Our target is a CheW-like domain-containing protein from Cyanophyceae: MKIVNYSFYCFIPFIQNYLTILMIETQSLSKQKAVGDPYLQLQIDSQTQILLPMVMTKEVLNIPSSRLTVMPNMPPFFLGLLNQRSRIFWAVDLGHFLNLSSLKLDCPHYSIAIIHSRKKALALAVEKVMGVTRFPQEKIESPFSTVEAGLIPYLQGCIPQERQLFLILDPEAILEAAILNI

We start from this 64-residue minibinder: MSTFAKMLFKLVDDFEENRGKDDEKFRKAAKKLLDFFKKNKKDFDNGDGRKSYLNIVESLEELV

Here is the predicted structure of the unmutated complex.
Amino acid sequence: MKIVNYSFYCFIPFIQNYLTILMIETQSLSKQKAVGDPYLQLQIDSQTQILLPMVMTKEVLNIPSSRLTVMPNMPPFFLGLLNQRSRIFWAVDLGHFLNLSSLKLDCPHYSIAIIHSRKKALALAVEKVMGVTRFPQEKIESPFSTVEAGLIPYLQGCIPQERQLFLILDPEAILEAAILNI
Amino acid sequence: MSTFAKMLFKLVDDFEENRGKDDEKFRKAAKKLLDFFKKNKKDFDNGDGRKSYLNIVESLEELV
Repeated sequence: MKIVNYSFYCFIPFIQNYLTILMIETQSLSKQKAVGDPYLQLQIDSQTQILLPMVMTKEVLNIPSSRLTVMPNMPPFFLGLLNQRSRIFWAVDLGHFLNLSSLKLDCPHYSIAIIHSRKKALALAVEKVMGVTRFPQEKIESPFSTVEAGLIPYLQGCIPQERQLFLILDPEAILEAAILNI
Repeated sequence: MSTFAKMLFKLVDDFEENRGKDDEKFRKAAKKLLDFFKKNKKDFDNGDGRKSYLNIVESLEELV
């Protein structure tokens, strides 16, 4: 008997349960030290880690690539349309959109983070969702001198670590740019 | 961007912008989007994409 990735198709209850567990952990930890803001950690490739503010994250999914409705004459970063709970989202290859590593052409599954800002939403496909991590505001640095200039319009900041650099995504900038480029 | 893509973007955008607001406008936007999918079935209902296309159509039909 094997568990397949289909268990990650739990819809609203999945993201609600995830947020509930996070709230419980935060209450447990607050007795000893201040906790930072929560981020969803996304892996674009072996060298690139992206942090997505959890407040802008509506849902996290792992789905078969066949769940996307593909259509002709779309930009290369556009993977298709995702129907999730009667909502329709544009799905983009985040790495490709940012001019980083693209997802494999024959990828059987997508890790999806759905971002939402006001009335706009977008499904971001990435190589892997790593989990939730927390950083206080004080750890956030300007990306200007650290990252390639082409990435800067899409970032809120960065968090240097000993062995890697976390890039904090600006969901508003991604949403606006994706609309203009579709 | 093609005329096809521009129309689809506008229809999806109108559909999602009206969600939870004006029920009549939302239903009309859903109908327009549904009609677009049915009119352009050949572009969506191909090979391995058939199941996903039918899922979208069924979902929209429940809203109109």

Let's look at the site. The target offers a hydrophobic patch formed by Met71, Leu81, Ile88 and Trp90, along with polar residues such as Thr69, Asn83, Ser86 and Arg87. The binder meets it with three helices. No binding experiment stands behind what follows: every structure and every effect is predicted. We compare each variant with the reference, meaning the best design so far.

## Variant 1: Leu33Ile and Leu63Pro

Carrying Leu33Ile and Leu63Pro, the binder is predicted to interact far more weakly than the starting design. Its Leu33, in helix 2, only grazes the target's Ile88, and its Leu63, in helix 3, makes no lasting contact. The variant cannot be placed reliably on the target. Proline may disturb the helix, but we cannot separate the two mutations.

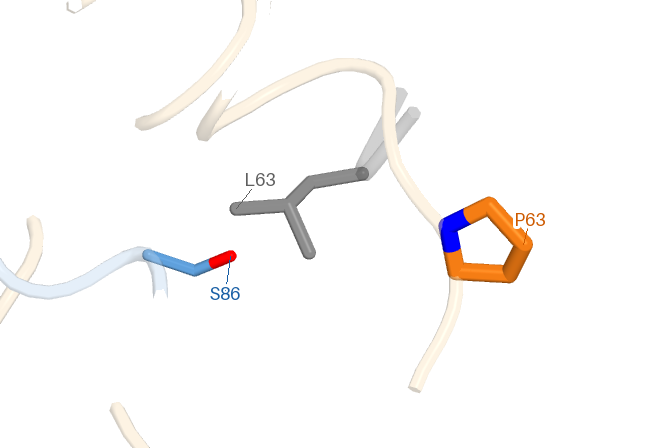
Leu63Pro, overlaid on the earlier pose near target Ser86, with the old side chain gray, the new one orange and the target blue. Here and below, any dashes link polar atoms that lie close in one sampled model; the discussion ignores those that don't recur across predictions.

## Variant 2: Glu16Tyr

Glu16Tyr seems to diminish predicted affinity sharply. In the reference, this helix 1 glutamate rests against the target's Arg87 and hydrogen bonds to the backbone of its Ile88. With tyrosine, no convincing binding mode emerges, perhaps because a neutral ring is a poor substitute for a carboxylate beside arginine.

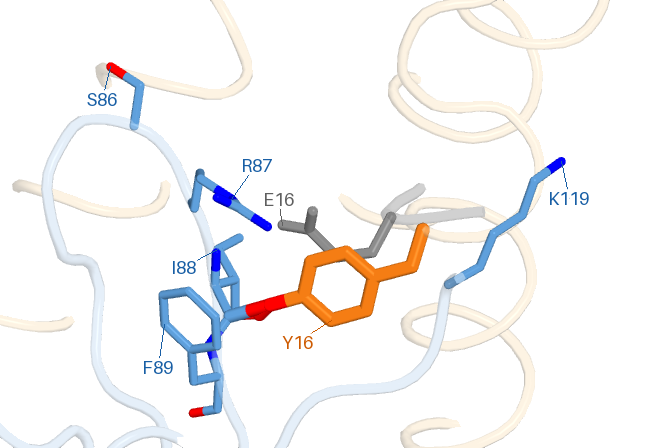
Glu16Tyr beside target Arg87 and Ile88.

## Variant 3: Leu8Tyr and Asp13Glu

With Leu8Tyr and Asp13Glu, both in helix 1, the binder's modelled hold is much weaker. Leu8 normally nestles among the target's Met71, Leu81 and Trp90, while Asp13 pairs with the target's Lys120. The new arrangement is uncertain. Tyrosine might crowd the hydrophobic patch, though the longer acid could also contribute.

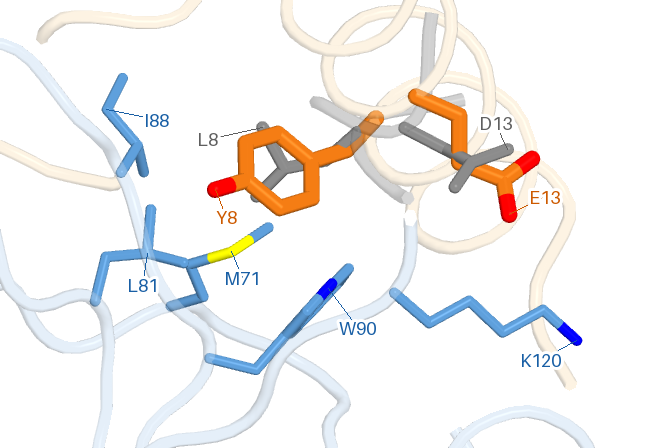
Leu8Tyr and Asp13Glu with target Met71, Leu81, Trp90 and Lys120.

## Variant 4: Ser59Thr

The Ser59Thr variant's affinity is estimated to be higher than the reference's. Serine, in helix 3, hydrogen bonds to the target's Ser86. Threonine leans against that residue and bonds to the target's Asn83 instead. Offering both a hydroxyl and a methyl group may outweigh some packing lost at binder Val12 and Ile56. This becomes our reference.

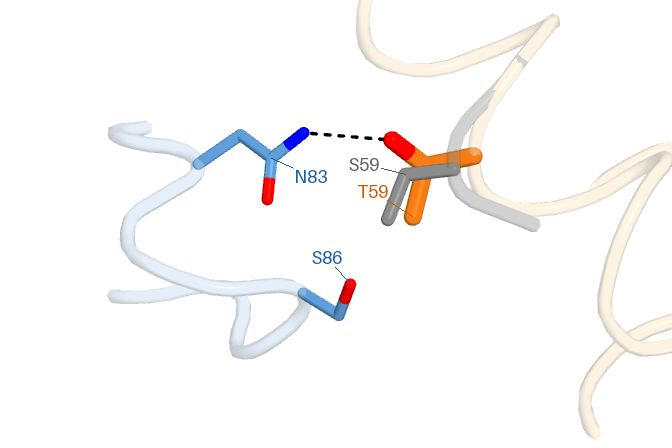
Ser59Thr with target Asn83 and Ser86.

## Variant 5: Asp43Met and Ser52Tyr

Carrying Asp43Met and Ser52Tyr, the binder forms a far weaker predicted interaction. Position 43, in helix 2, touches the target's Pro72 either way. Ser52, in helix 3, hydrogen bonds to the target's Thr69 and Leu68 backbone. Tyrosine gives up those bonds and reaches the backbone of target Leu81, while binder Phe4 and Ile56 lose packing. The ring may be too large for such a close approach.

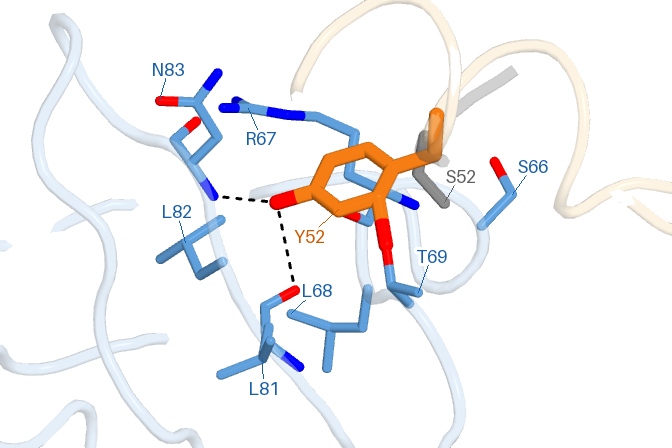
Ser52Tyr among target Arg67, Leu68, Thr69 and Leu81.

## Variant 6: Ser52Leu

Ser52Leu appears to cut computed affinity drastically. Here position 52 changes alone, and no dependable complex results. Leucine cannot make serine's side-chain hydrogen bonds, and its bulk plausibly pushes helix 3 away from the target's Thr69 loop.

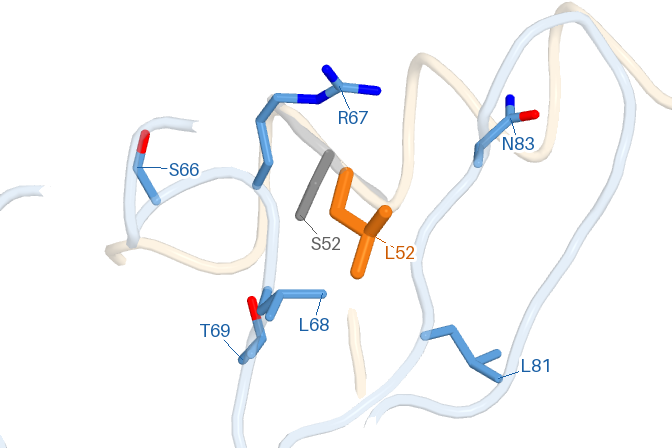
Ser52Leu facing target Arg67, Leu68 and Thr69.

## Variant 7: Ser2Thr and Val12Trp

In the variant with Ser2Thr and Val12Trp, the binder's hold is expected to be much weaker. Thr2, in the opening loop, firms up a marginal contact with target Asn73. In helix 1, Val12 touches target Trp90, and tryptophan also reaches target Leu81 and Ile88. But binder Leu8 and Phe15 lose those same partners, so the ring may simply displace its neighbours.

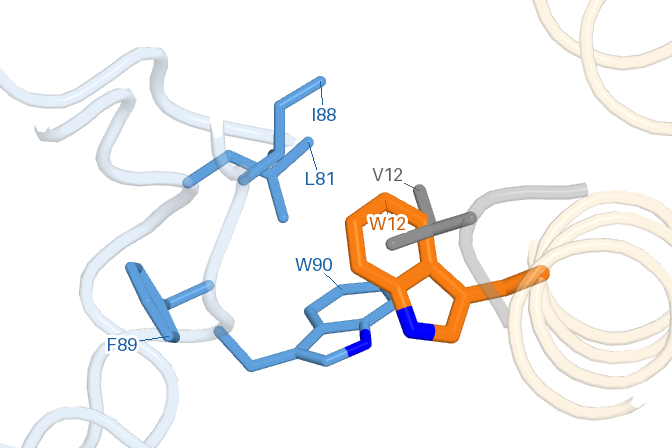
Val12Trp against target Leu81, Ile88 and Trp90.

## Variant 8: Phe37Gln and Asp43Val

With Phe37Gln and Asp43Val, both in helix 2, estimated affinity falls far below the reference's. Valine keeps aspartate's contact with target Pro72, but glutamine loses phenylalanine's contact with target Leu81. A polar side chain probably suits that hydrophobic spot poorly, although valine, a weak helix former, may share the blame.

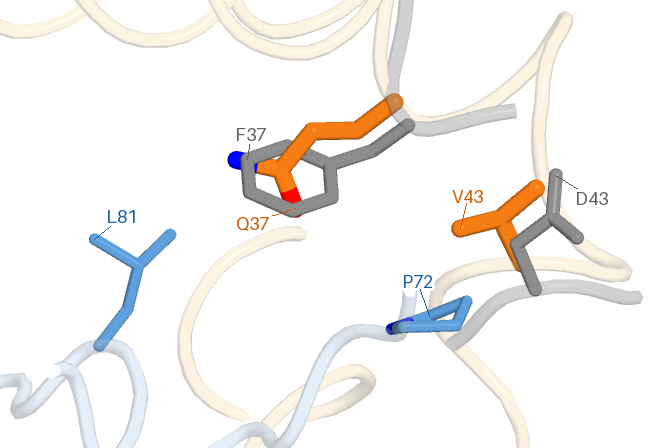
Asp43Val and Phe37Gln with target Pro72 and Leu81.

## Variant 9: Phe15Tyr and Ser52Ala

Carrying Phe15Tyr and Ser52Ala, the binder forms a stronger predicted interaction than the reference. Tyr15, in helix 1, keeps its ring against target Ile88 and adds a hydrogen bond to the backbone of target Ser86. Ala52 loses serine's side-chain bonds, yet fits against target Arg67, Leu68 and Thr69 and retains its backbone bond to Thr69.

So the serine hydroxyl looks dispensable, which suggests that leucine's problem was size. We cannot say which mutation brings the gain, and both join Ser59Thr in the new reference.

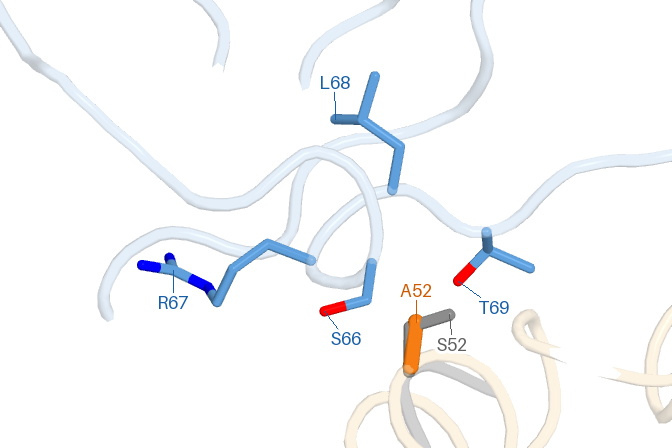
Ser52Ala beside target Arg67, Leu68 and Thr69.

## Variant 10: Arg19Gln and Ala52Leu

Together, Arg19Gln and Ala52Leu seem to diminish modelled affinity greatly. Gln19, in a binder loop, keeps arginine's bond to the backbone of target Ser86 but loses the one to its side chain. Leu52 leaves the target's Arg67 to Thr69 stretch for Leu81, and binder Phe4, Asp43 and Phe44 lose contacts. Crowding at 52 is again a likely contributor.

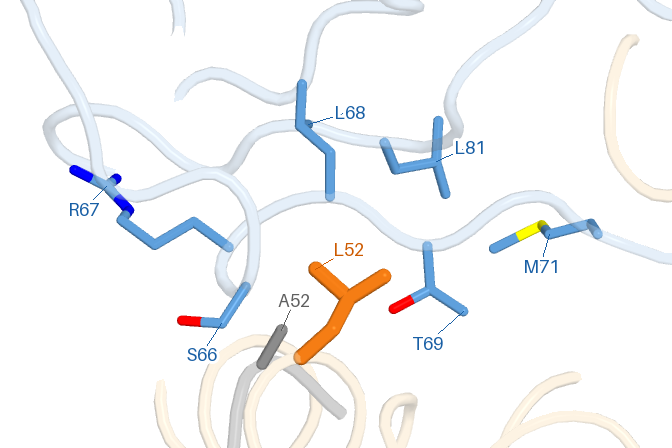
Ala52Leu with target Arg67, Leu68, Thr69 and Leu81.

## Variant 11: Tyr53Glu

In the Tyr53Glu variant, the binder's predicted hold is weaker. This helix 3 tyrosine only brushes target Thr69. Glutamate bonds to that residue through its own backbone, while binder Ile56 loses contact with target Ile88. The direct contacts explain little; perhaps the ring helps position the helix.

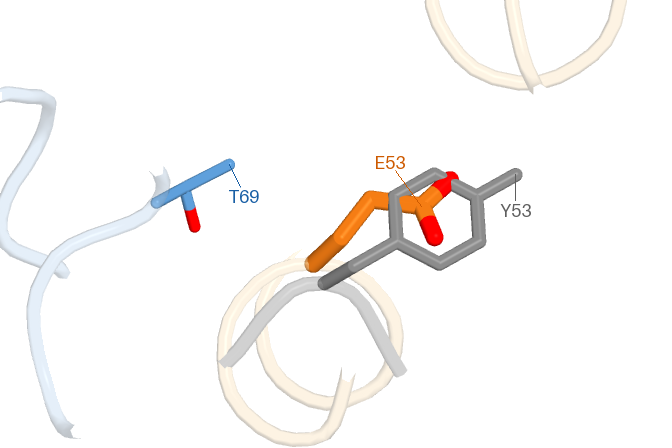
Tyr53Glu near target Thr69.

## Variant 12: Glu17Asp

The Glu17Asp variant's affinity is estimated to be close to the reference's. This helix 1 acid switches its salt bridge from the target's Lys119 to its Lys120, apparently an even trade. We keep Glu17.

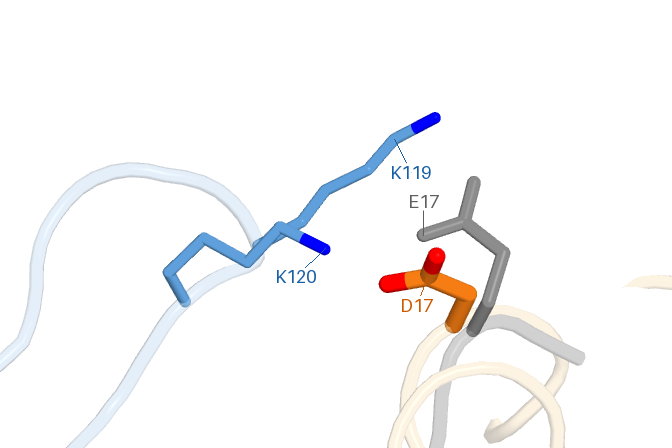
Glu17Asp with target Lys119 and Lys120.

## Variant 13: Phe44Val

Carrying Phe44Val, the binder forms a weaker computed interaction. From helix 2, phenylalanine spans the target's Thr69 and Met71. Valine reaches only Met71, and binder Asp43 and Ile56 lose packing too. It seems too short to cover this surface.

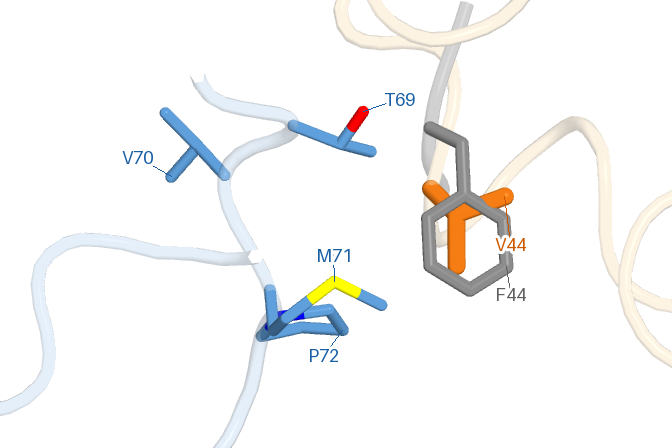
Phe44Val beside target Thr69, Met71 and Pro72.

## Variant 14: Phe9Lys

Phe9Lys seems to leave predicted affinity intact. This helix 1 ring touches the target's Trp90, Ile179 and Ile182. Lysine gives up only Ile182, presumably because its long hydrocarbon stem can do much of the same packing. The reference keeps Phe9.

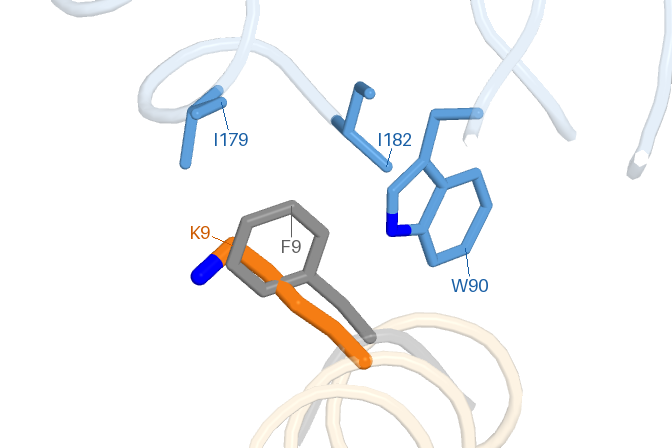
Phe9Lys with target Trp90, Ile179 and Ile182.

## Variant 15: Phe4Trp

In the Phe4Trp variant, the binder's modelled hold is essentially unchanged. Either ring, projecting from helix 1, lies against target Met71. Binder Val12 picks up target Leu81 with no evident benefit, and Phe4 stays.

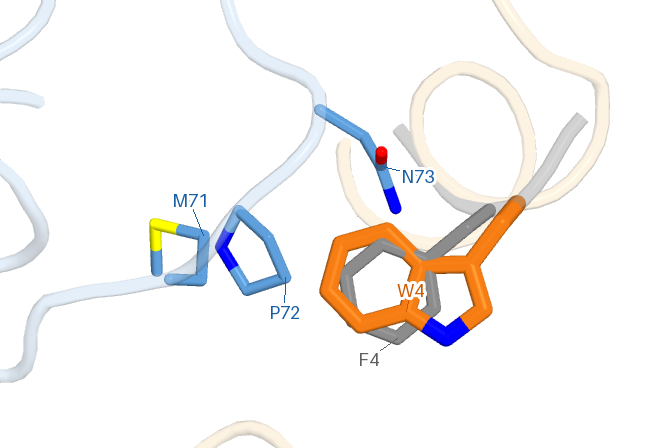
Phe4Trp near target Met71, Pro72 and Asn73.

## Variant 16: Phe44Thr

The Phe44Thr variant's affinity is estimated to be lower than the reference's. Like valine, threonine keeps target Met71 and loses target Thr69, and a new contact between binder Phe37 and that methionine does not make up for it. A polar and a nonpolar replacement both fall short, which points to their small, branched shape.

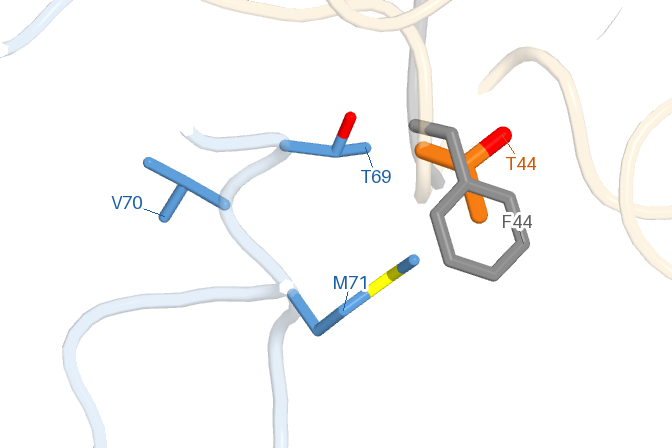
Phe44Thr beside target Thr69, Val70 and Met71.

## The resulting design

The best design carries Phe15Tyr, Ser52Ala and Ser59Thr. Its interface is confidently modelled, and it is predicted to bind far better than the starting design.

Here is its sequence: MSTFAKMLFKLVDDYEENRGKDDEKFRKAAKKLLDFFKKNKKDFDNGDGRKAYLNIVETLEELV

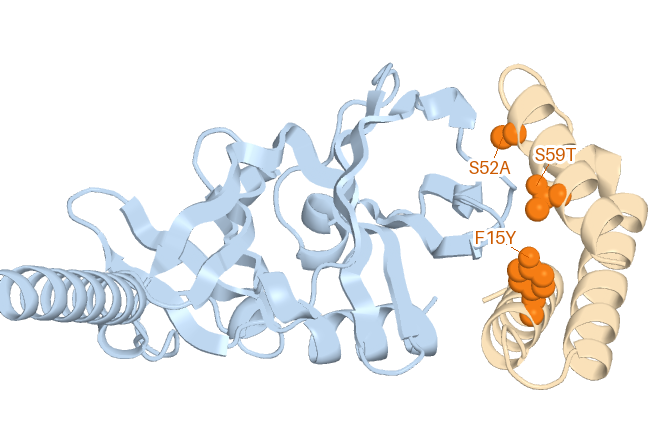
The whole final complex, with the target pale blue, the binder pale orange and side chains that differ from the start as orange spheres.

So what does this target want from a binder? The predictions favor a hydrophobic face on helix 1, with Leu8 and Val12 against the patch around target Trp90. Beside it, they favor hydrogen bonding from binder Tyr15, Glu16 and Arg19 to the target's Ser86 to Ile88 stretch. Helix 2 does best with a ring at 44 spanning target Thr69 and Met71. Helix 3 does best with a very small residue at 52, tyrosine at 53, and threonine at 59 against target Asn83 and Ser86.

There is some latitude at binder positions 4, 9 and 17, each of which tolerates the one replacement tried. The predictions argue against bulk at 52, small branched residues at 44, tyrosine at 16 and glutamate at 53. Less certainly, since these mutations come paired with others, they also discourage large rings at 8 or 12, a polar residue at 37 and proline in helix 3.